Q: The target is an AAA family ATPase, possibly just one domain of it.
Target sequence: MIIEEVSPGQKALYELATNANGEPELTISVNDQSITVNLAEKEQDVEVLVDISLGEGGTLIEGIGKWYVATIIIPPRTYHMVDTGQVNENGEPIMVPEADHVNPDNIKLCLWGLPEATVPTEGGSL
Starting binder sequence: QSYYSEEAKRLAKEIVAIFAEGQKDGAMAEAHKKVAEVIKGKSKEMQNEIAIAIKELYGSAYYYVFIQVLKNQ

Predicted starting complex, target first:
Amino acid sequence: MIIEEVSPGQKALYELATNANGEPELTISVNDQSITVNLAEKEQDVEVLVDISLGEGGTLIEGIGKWYVATIIIPPRTYHMVDTGQVNENGEPIMVPEADHVNPDNIKLCLWGLPEATVPTEGGSL
Amino acid sequence: QSYYSEEAKRLAKEIVAIFAEGQKDGAMAEAHKKVAEVIKGKSKEMQNEIAIAIKELYGSAYYYVFIQVLKNQ
């Protein structure tokens, strides 16, 4: 996993783990709150951006909120060819595409500085 | 051999400043709206020039925030 820190201040904690199905999960934690993102469920044939933010009342949310906490960048799904065990009329192997498993090394995580507004004080503009 | 004009470079600076202030002030949702207005009516070529300028001058995190604005258009 590729980590980039983008602004000054304390950063969220993160943990990359594998679930019971062998799928990578990324947990983002701020204080006593956490969000777990299943990277295999999020993956698509296009690049996927998953934003983690602090919303109203300092609640950790998935999406665009008051403060960015983390941005998760999941690259497009890739494929490999698999031998079906069958042959065509010319005796050639019949091959089909199969999706690669998500490779955690290719996930990018951007961590934003948590502002003082993560404590119980007014930190936002207007 | 720049892939972006001086106008794109100026807009990239303005846009990153809007995001940076939004992050400081807890106003990122508003910052996304402001940036959407800044690029409203800009050609796809200008938007791409701005994106390249942001990535090269300010880093990939600001680039991805800008890309999120473009995707939500």
């Amino acid at each position: 996993m590729i980590i980039e820190e983008v602004s000054p201040g304390q950063k969220a904690l993160y943990e990359l783990a594998t679930n019971a199905n062998g799928e990578p999960e990324l947990t983002i934690s701020v204080n006593d709150q956490s969000i777990t993102v299943n990277l295999a469920e999020k993956e698509q044939d296009v690049e996927v951006l998953v934003d983690i933010s602090l919303g109203e009342g300092g609640t950790l949310i998935e999406g665009i909120g008051k403060w960015y906490v983390a941005t998760i960048i999941i690259p497009p799904r890739t494929y490999h060819m698999v031998d079906t065990g069958q042959v065509n009329e010319n005796g050639e192997p019949i091959m089909v595409p199969e999706a690669d498993h998500v490779n955690p090394d290719n996930i990018k995580l951007c961590l934003w500085g948590l502002p003082e507004a993560t404590v119980p004080t007014e930190g936002g503009s207007l | 051999q720049s892939y972006y004009s001086e106008e794109a470079k100026r807009l990239a600076k303005e846009i990153v400043a809007i995001f940076a202030e939004g992050q400081k002030d807890g106003a990122m949702a508003e910052a996304h709206k402001k940036v959407a207005e800044v690029i409203k009516g800009k050609s796809k070529e200008m938007q791409n020039e701005i994106a390249i300028a942001i990535k090269e001058l300010y880093g990939s995190a600001y680039y991805y925030v800008f890309i999120q604005v473009l995707k939500n258009q």
The structures and the effects of the mutations are all computed from models and interface scores; none has been measured at the bench. Does D25N/Y64T/Q68M strengthen or weaken the complex with the target?

A: It weakens it, by a large predicted margin. D25, in the binder's helix 1, makes only slight contact with the target's W67, and N25 does the same. In helix 4, Y64 lies against the target's L49 and I73; T64 still reaches both, plus T71. Q68 packs against L49 and hydrogen-bonds to D51, whereas M68 merely grazes D51. Methionine can't replace that hydrogen bond, which may be part of the cost. Binder residues A61 and K71 also lose their hydrogen bonds to E4 and E47. The three mutations can't be separated, and the starting design remains the best design so far.

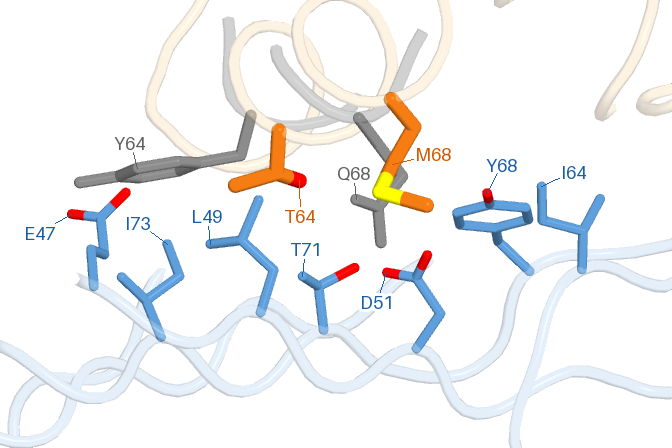
Close-up of Y64T and Q68M, with the old side chains in gray, the new ones in orange and target residues including L49, D51 and I73 in blue. Dashes in these pictures mark polar contacts in a single prediction; the description keeps to bonds found in a majority of the models.

Q: Next is a single mutation in the loop after helix 1. Is binding gained or reduced with G26S?

A: Reduced, and the predicted drop is large. G26 makes only light contact with the target's K66 and W67, so there is little direct contact to lose. The model gives S26 no dependable position, so the contacts can't explain the result. One inference is size: glycine has no side chain, and even a small one may be too much here. The mutation isn't kept.

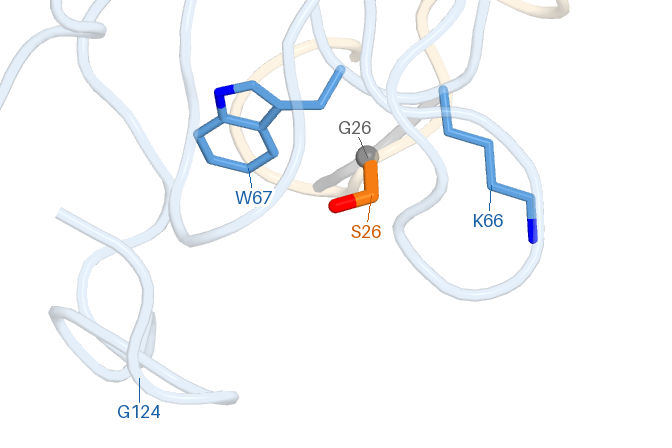
Close-up of G26S beside the target's K66, W67 and G124.

Q: Is binding lost with M28G/A61L/K71Y?

A: Yes, predicted binding declines sharply. In helix 2, M28 packs on the target's K66 and Y68 and pairs backbone to backbone with K66. G28 keeps that pairing and adds a backbone hydrogen bond to Y68, but has no side chain to pack. In helix 4, A61 gives up its backbone hydrogen bond to E4 as L61 settles on V6 and W112. K71 trades its hydrogen bond to E47's backbone for one to E47 as Y71, which also packs on L49. Elsewhere, the binder's H32 loses its contacts with Y68, and Y62 loses V6, while Y64 and Q68 gain hydrogen bonds to K108 and L49. Losing the side chain at 28 may hurt, but no single mutation can be blamed. The mutant is dropped.

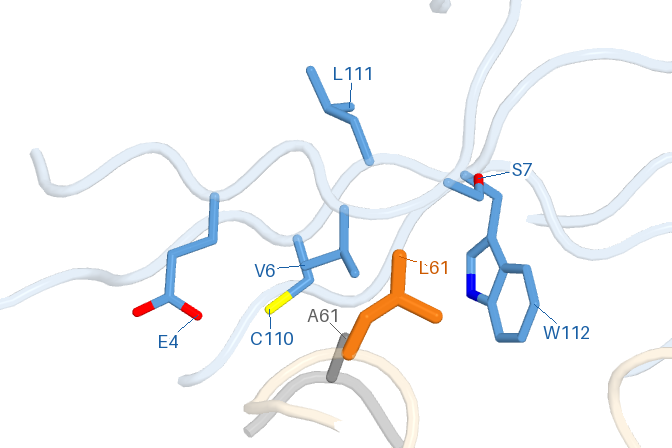
Close-up of A61L near the target's E4, V6, C110 and W112.

Q: Is A51G/S60D/A61G something I'd regret ordering, binding-wise?

A: No, going by the prediction: it improves modelled binding. A51, in helix 3, has no steady contact with the target before or after the change. In helix 4, S60 hydrogen-bonds to the target's E4 and K108. D60 instead forms a salt bridge with K108, packs on E4 and hydrogen-bonds to it through its backbone. A61 packs on V6 and C110; G61 gives that up but keeps its backbone hydrogen bond to E4. By charge, D60 should suit K108 and sit less easily beside the acidic E4. Which mutation brings the gain isn't settled by this mutant. All three are carried forward in the best design so far.

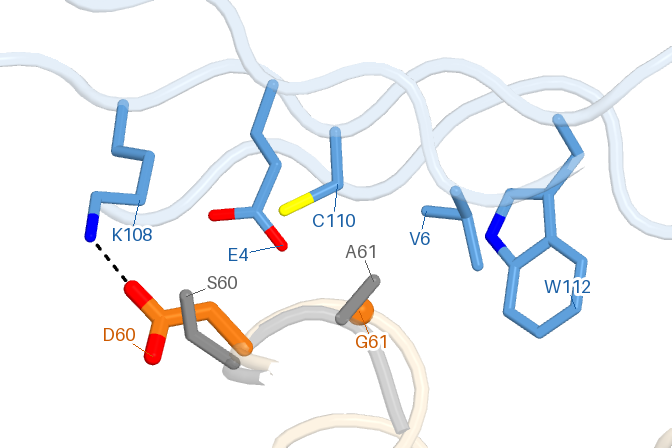
Close-up of S60D and A61G near the target's E4, V6, K108 and C110.

Q: On that new background, does G26H/Y64F/I67L reduce how well the binder holds on to the target?

A: Yes, the predicted hold is much weaker. H26 packs on the target's W67 and P115, where G26 made only light contact. F64 keeps Y64's packing on L49 and I73 and adds C110. I67, also in helix 4, packs on L49, but L67 only skims L49 and E47. The binder's Q23 loses its backbone hydrogen bond to W67 and its side-chain bond to G113's backbone. The bulk of H26 may disturb that nearby region, though the mutations weren't separated. The best design so far is unchanged.

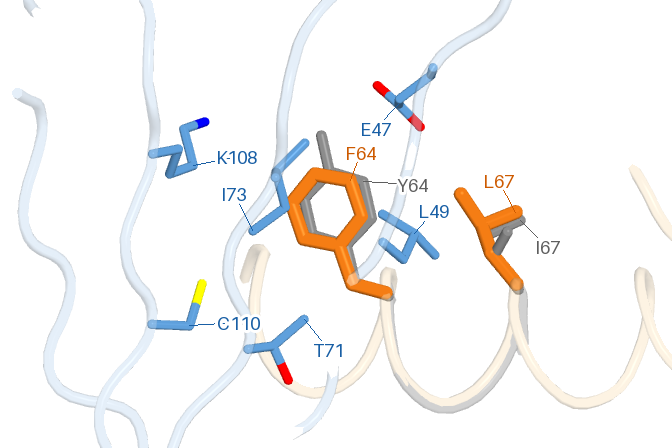
Close-up of Y64F and I67L near the target's E47, L49, I73 and C110.

Q: Label the M28I variant as gain, loss, or neutral with respect to binding.

A: Loss, predicted to be clear but not among the largest. M28 packs on the target's K66 and Y68. I28 touches more of the target, packing on I64, G65, K66, W67 and Y68, and the backbone pairing with K66 survives. However, the neighboring A29 loses its backbone pairing with G65. Isoleucine is bulkier close to the backbone than methionine, which may cost that pairing. M28 stays.

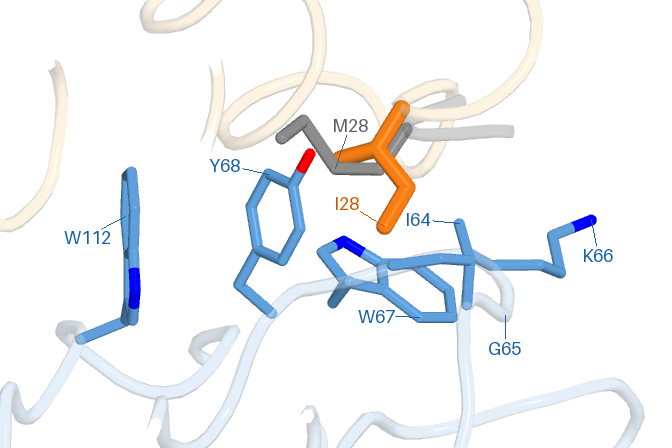
Close-up of M28I against the target's I64, G65, K66, W67 and Y68.

Q: Does E21Q strengthen or weaken the complex with the target?

A: It does neither; predicted binding is about the same. E21 is in helix 1 and has no steady contact with the target, and neither does Q21. Removing a negative charge appears to matter little where nothing on the target is near enough to feel it. The best design so far keeps E21.

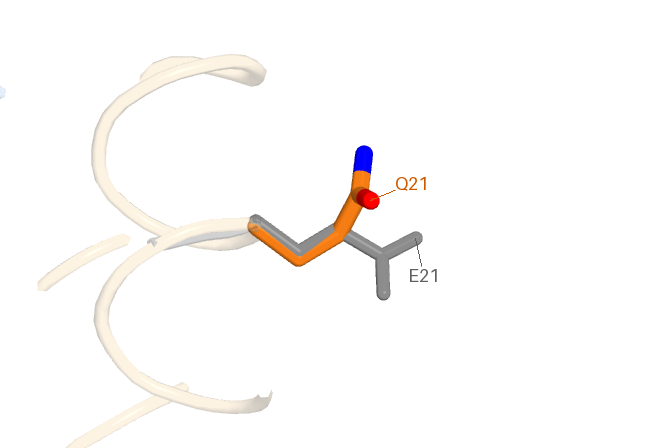
Close-up of E21Q, with no target residue near enough to be drawn.

Q: Is binding gained or reduced with Q23N/Y64Q/Q68N?

A: Reduced, with a large predicted loss. In helix 1, Q23 packs on the target's W67, Y68 and W112, and its side chain hydrogen-bonds to the backbones of Y68 and G113. N23 keeps the packing but loses G113. Q64 still packs on L49 and I73 and gains a hydrogen bond to E47. N68 keeps the bond to D51 but no longer packs on L49 and D51. Contacts made by A29, H32 and D60 with G65, I64 and E4 are lost too. Asparagine is shorter than glutamine, which fits the lost contacts at 23 and 68. The shares of the three mutations remain unknown, and none is kept.

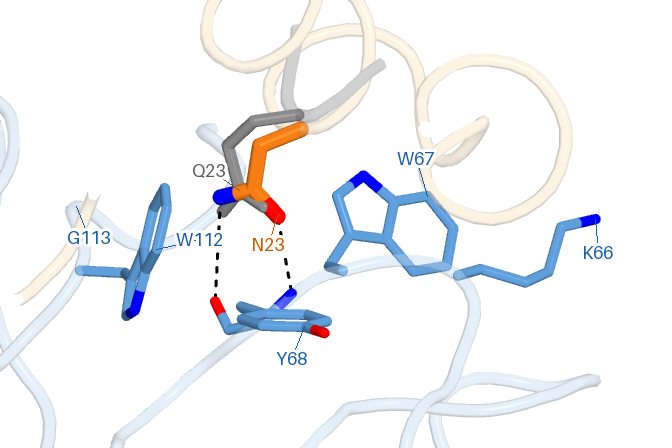
Close-up of Q23N near the target's W67, Y68, W112 and G113.

Q: Is binding lost with M28Q/H32I/Y62H?

A: Yes, much of it, according to the prediction. Before the change, M28 packs on the target's K66 and Y68, H32 packs on I64 and Y68 and hydrogen-bonds to Y68, and Y62 packs on V6 and W112. The model can't place the replacements reliably, so there are no new contacts to compare. Q28 and H62 are more polar than the residues they replace, which may suit these largely packed positions poorly. That is only an inference for the group, and the best design so far stands.

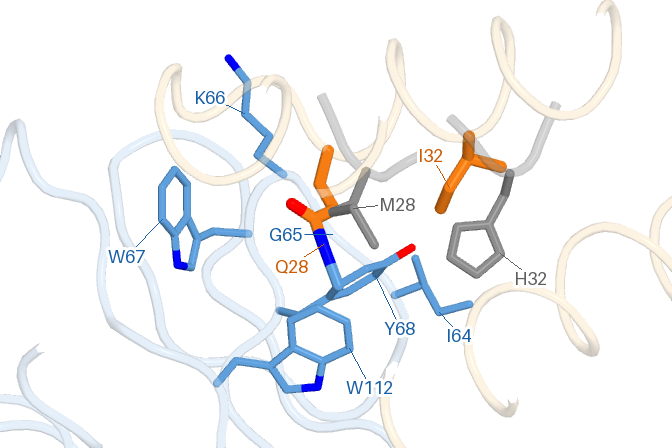
Close-up of M28Q and H32I near the target's I64, K66, Y68 and W112.

Q: Is D60G something I'd regret ordering, binding-wise?

A: Not really; predicted binding is about the same. G60 keeps the backbone hydrogen bond to the target's E4 but loses the salt bridge with K108 and the packing on E4. The binder's Y64 picks up packing on C110. D60's attraction to K108 may be roughly offset by its repulsion from E4, so removing both changes little. The salt bridge therefore doesn't look essential. D60 stays in the best design so far.

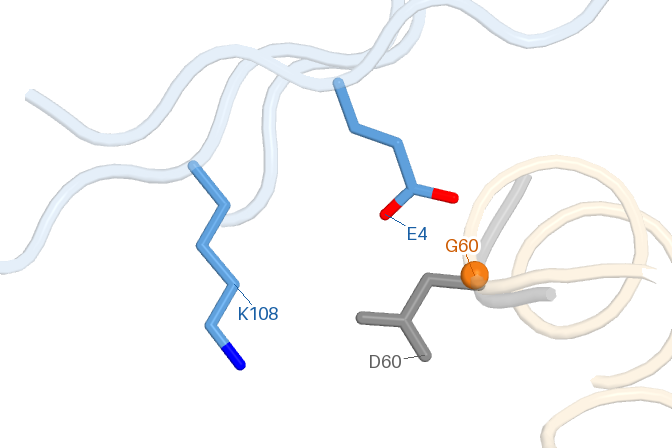
Close-up of D60G beside the target's E4 and K108.

Q: Does M28F reduce how well the binder holds on to the target?

A: No, the predicted hold becomes firmer. F28 keeps the backbone pairing with the target's K66 and packs on Y68 and W112, where M28 packed on K66 and Y68. Q68 also gains a hydrogen bond to L49's backbone. There are losses as well: Q23's backbone bond to W67, and H32's packing and hydrogen bond on Y68. A plausible reason for the net gain is that an aromatic ring suits the aromatic pair Y68 and W112. This mutation was made alone, so the gain belongs to it. F28 joins the best design so far.

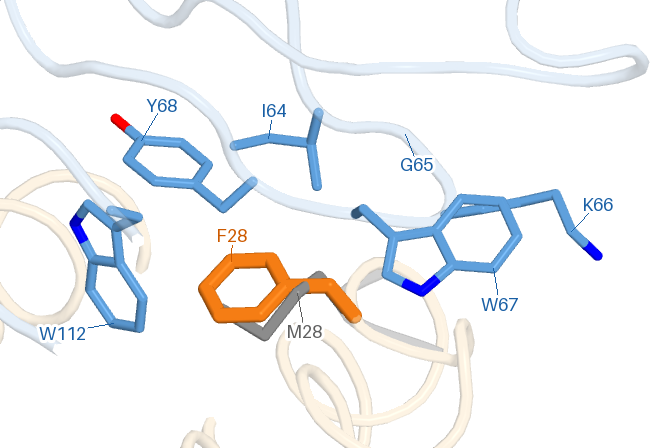
Close-up of M28F near the target's K66, Y68 and W112.

Q: Label the F28V/Y62L/Y64F variant as gain, loss, or neutral with respect to binding.

A: Loss, and a large one in the prediction. V28 keeps the backbone pairing with the target's K66 and packs on K66, W67 and Y68, but no longer on W112. L62 has only a faint contact with V6, where Y62 packs on both V6 and W112. F64 keeps L49 and I73 but loses C110. Q23 and H32 recover hydrogen bonds to W67 and Y68, while D60 and Q68 lose contacts with E4, L49 and D51. Smaller side chains at 28 and 62 may leave W112 poorly covered. The mutations aren't separated, and none is carried forward.

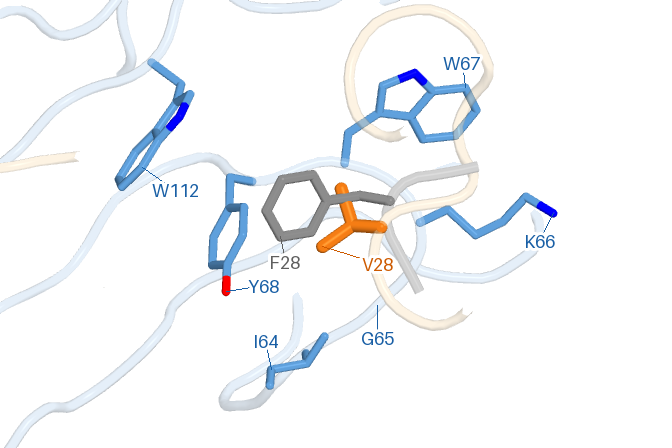
Close-up of F28V near the target's K66, W67, Y68 and W112.

Q: Does F28T/Y64L/K71Q strengthen or weaken the complex with the target?

A: It weakens it, with a large predicted loss. T28 gains side-chain hydrogen bonds to the backbones of the target's G65 and K66 and packs on K66, W67 and Y68, but loses W112. L64 keeps L49 and I73 and loses C110. Q71 has no steady contact, where K71 bonded to E47's backbone. Q23 and H32 regain hydrogen bonds to W67 and Y68, but A29, H32 and D60 lose contacts with G65, I64 and E4. Threonine and leucine lack the aromatic rings they replace, a likely handicap, though the combination hides each share. The best design so far is unchanged.

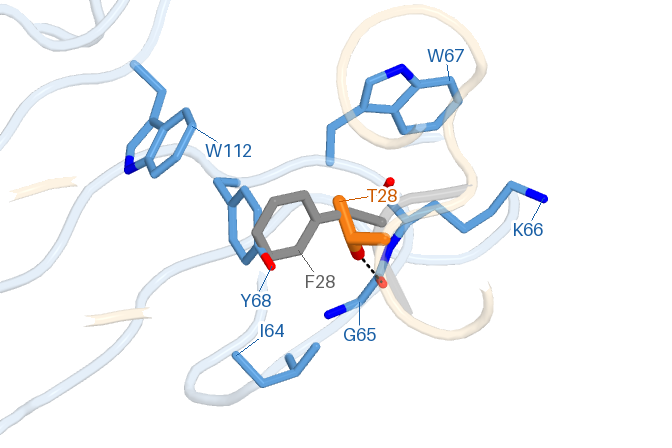
Close-up of F28T near the target's G65, K66, Y68 and W112.

Q: Is binding gained or reduced with K44D?

A: Neither; it's predicted to be about unchanged. K44 is in helix 3 and has no steady contact with the target, and D44 has none either. Even reversing the charge seems to matter little this far from the interface. K44 stays.

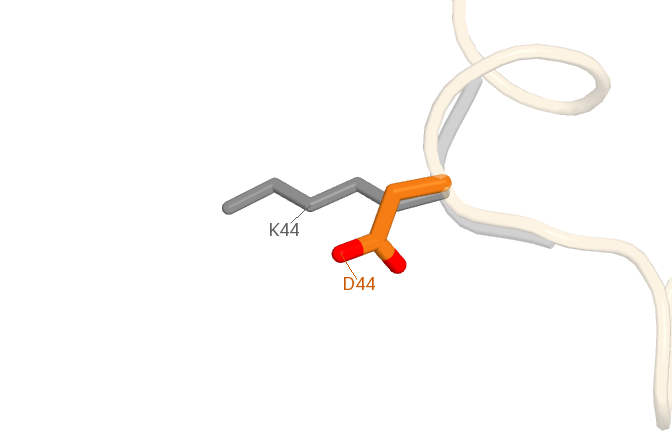
Close-up of K44D, with no target residue near enough to be drawn.

Q: Is binding lost with K71I?

A: No, it's preserved, with predicted binding about the same. K71, in helix 4, hydrogen-bonds to the backbone of the target's E47. I71 loses that bond and only lightly touches L49, and Q68 loses its hydrogen bond to L49's backbone. Since both can go at little predicted cost, neither seems to carry much of the binding. K71 remains in the best design so far.

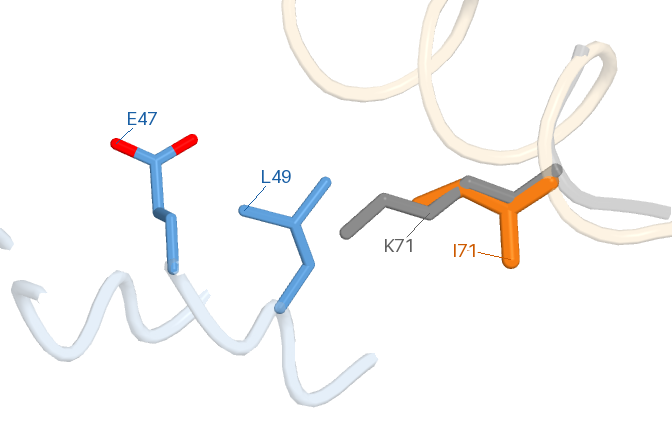
Close-up of K71I beside the target's E47 and L49.

Q: Is Y62L something I'd regret ordering, binding-wise?

A: Probably; predicted binding gets worse, by a clear but not extreme margin. Y62 packs on the target's V6 and W112. L62 holds on to W112 but loses V6. Leucine is smaller and has no aromatic ring, so it likely covers this patch less well. Because the mutation stands alone, the loss can be assigned to it. Y62 is kept.

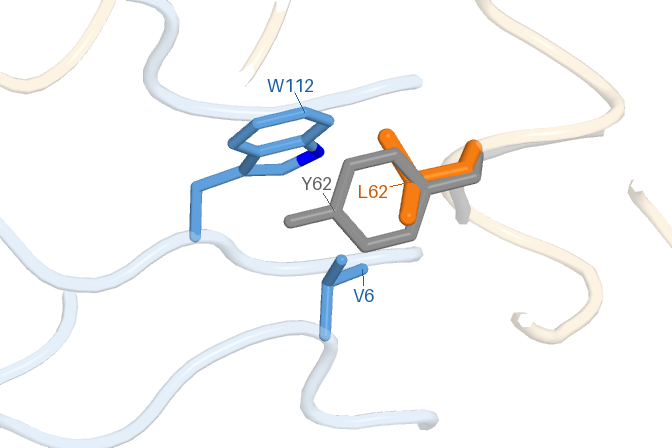
Close-up of Y62L beside the target's V6 and W112.

Q: Does Y64I reduce how well the binder holds on to the target?

A: Yes, the hold is much reduced in the prediction. Y64 packs on the target's L49, I73 and C110. I64 has no reliable modelled position, so its contacts can't be compared. Isoleucine is greasy enough for these neighbors but smaller than tyrosine and not aromatic, which may be why it falls short. Here the large loss comes from position 64 alone. Y64 stays.

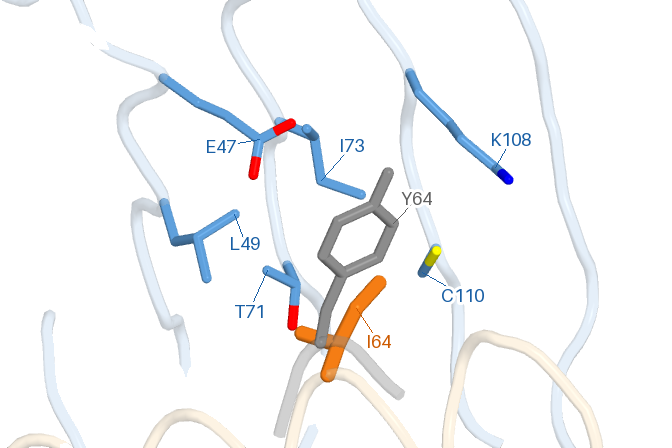
Close-up of Y64I near the target's L49, I73 and C110.

Q: Label the Q23L/G26D/D60Y variant as gain, loss, or neutral with respect to binding.

A: Loss, again a large one by prediction. Q23 packs on the target's W67, Y68 and W112 and hydrogen-bonds to the backbones of Y68 and G113. G26 makes light contact with K66 and W67, and D60 bonds with E4 and K108. None of the three new side chains is placed with confidence. Leucine can't make the side-chain hydrogen bonds of Q23, which may contribute, but the mutations can't be told apart. The best design so far keeps all three original residues.

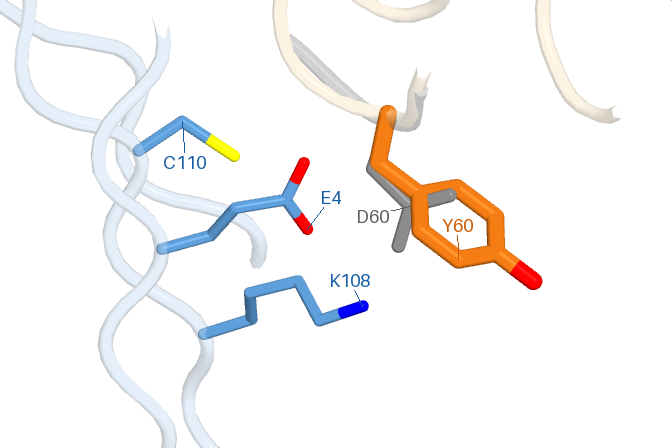
Close-up of D60Y, laid onto the earlier design's pose, near the target's E4, K108 and C110.

Q: Does Q23K/G26N/A29Q strengthen or weaken the complex with the target?

A: It weakens it, with a large predicted loss. Q23 and G26 start with the contacts just described, and A29, at the start of helix 2, pairs backbone to backbone with the target's G65 and packs on it. The new side chains have no trustworthy positions, so the contacts don't show what fails. Each is larger than the one it replaces, and crowding is a reasonable guess. None of the mutations is adopted.

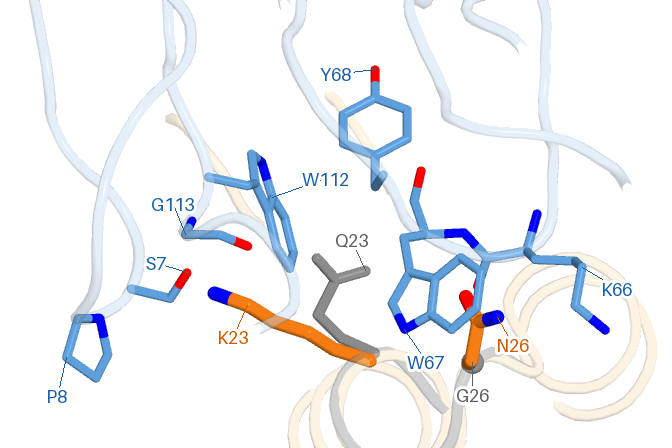
Close-up of Q23K and G26N, laid onto the earlier design's pose, near the target's K66, W67, Y68 and G113.

Q: Which design is the overall best, then?

A: The one carrying M28F/A51G/S60D/A61G, predicted to bind far better than the starting design.
Final binder sequence: QSYYSEEAKRLAKEIVAIFAEGQKDGAFAEAHKKVAEVIKGKSKEMQNEIGIAIKELYGDGYYYVFIQVLKNQ

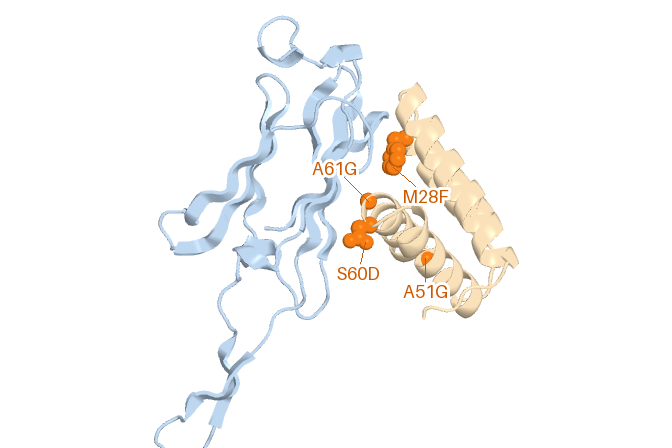
The whole final complex, with the target in pale blue, the binder in pale orange and the side chains that differ from the start as orange spheres.

Q: What does this target want from a binder?

A: The predictions favor aromatic side chains at three binder positions. F28 covers the target's Y68 and W112, and there phenylalanine beats methionine, which beats isoleucine. Y62 covers V6 and W112, and leucine is worse. Y64 covers L49, I73 and C110; isoleucine alone is much worse, and every other replacement tried sits in a mutant that loses heavily.

G26 is best left as glycine: serine alone is costly, and the mutants with histidine, aspartate or asparagine there also fare badly. Q23, with its packing and its hydrogen bonds to the backbones of Y68 and G113, looks worth keeping, as does the small A29 beside G65. The evidence for those two is weaker, because they were only changed alongside other residues. The same doubt covers Q68, which reaches L49 and D51.

Some positions are forgiving. At 60, aspartate and glycine score alike in the predictions, so the salt bridge to K108 is optional. K71 can become isoleucine, and E21 and K44, away from the target, tolerate a change of charge. G61 came in with a winning combination, so its own value is unproven.

What to avoid is any side chain at 26, smaller non-aromatic residues at 62 and 64, and trading the ring at 28 for a branched or polar side chain. More contacts or an extra hydrogen bond don't guarantee a better prediction: I28 touches more of the target than M28 and still does worse.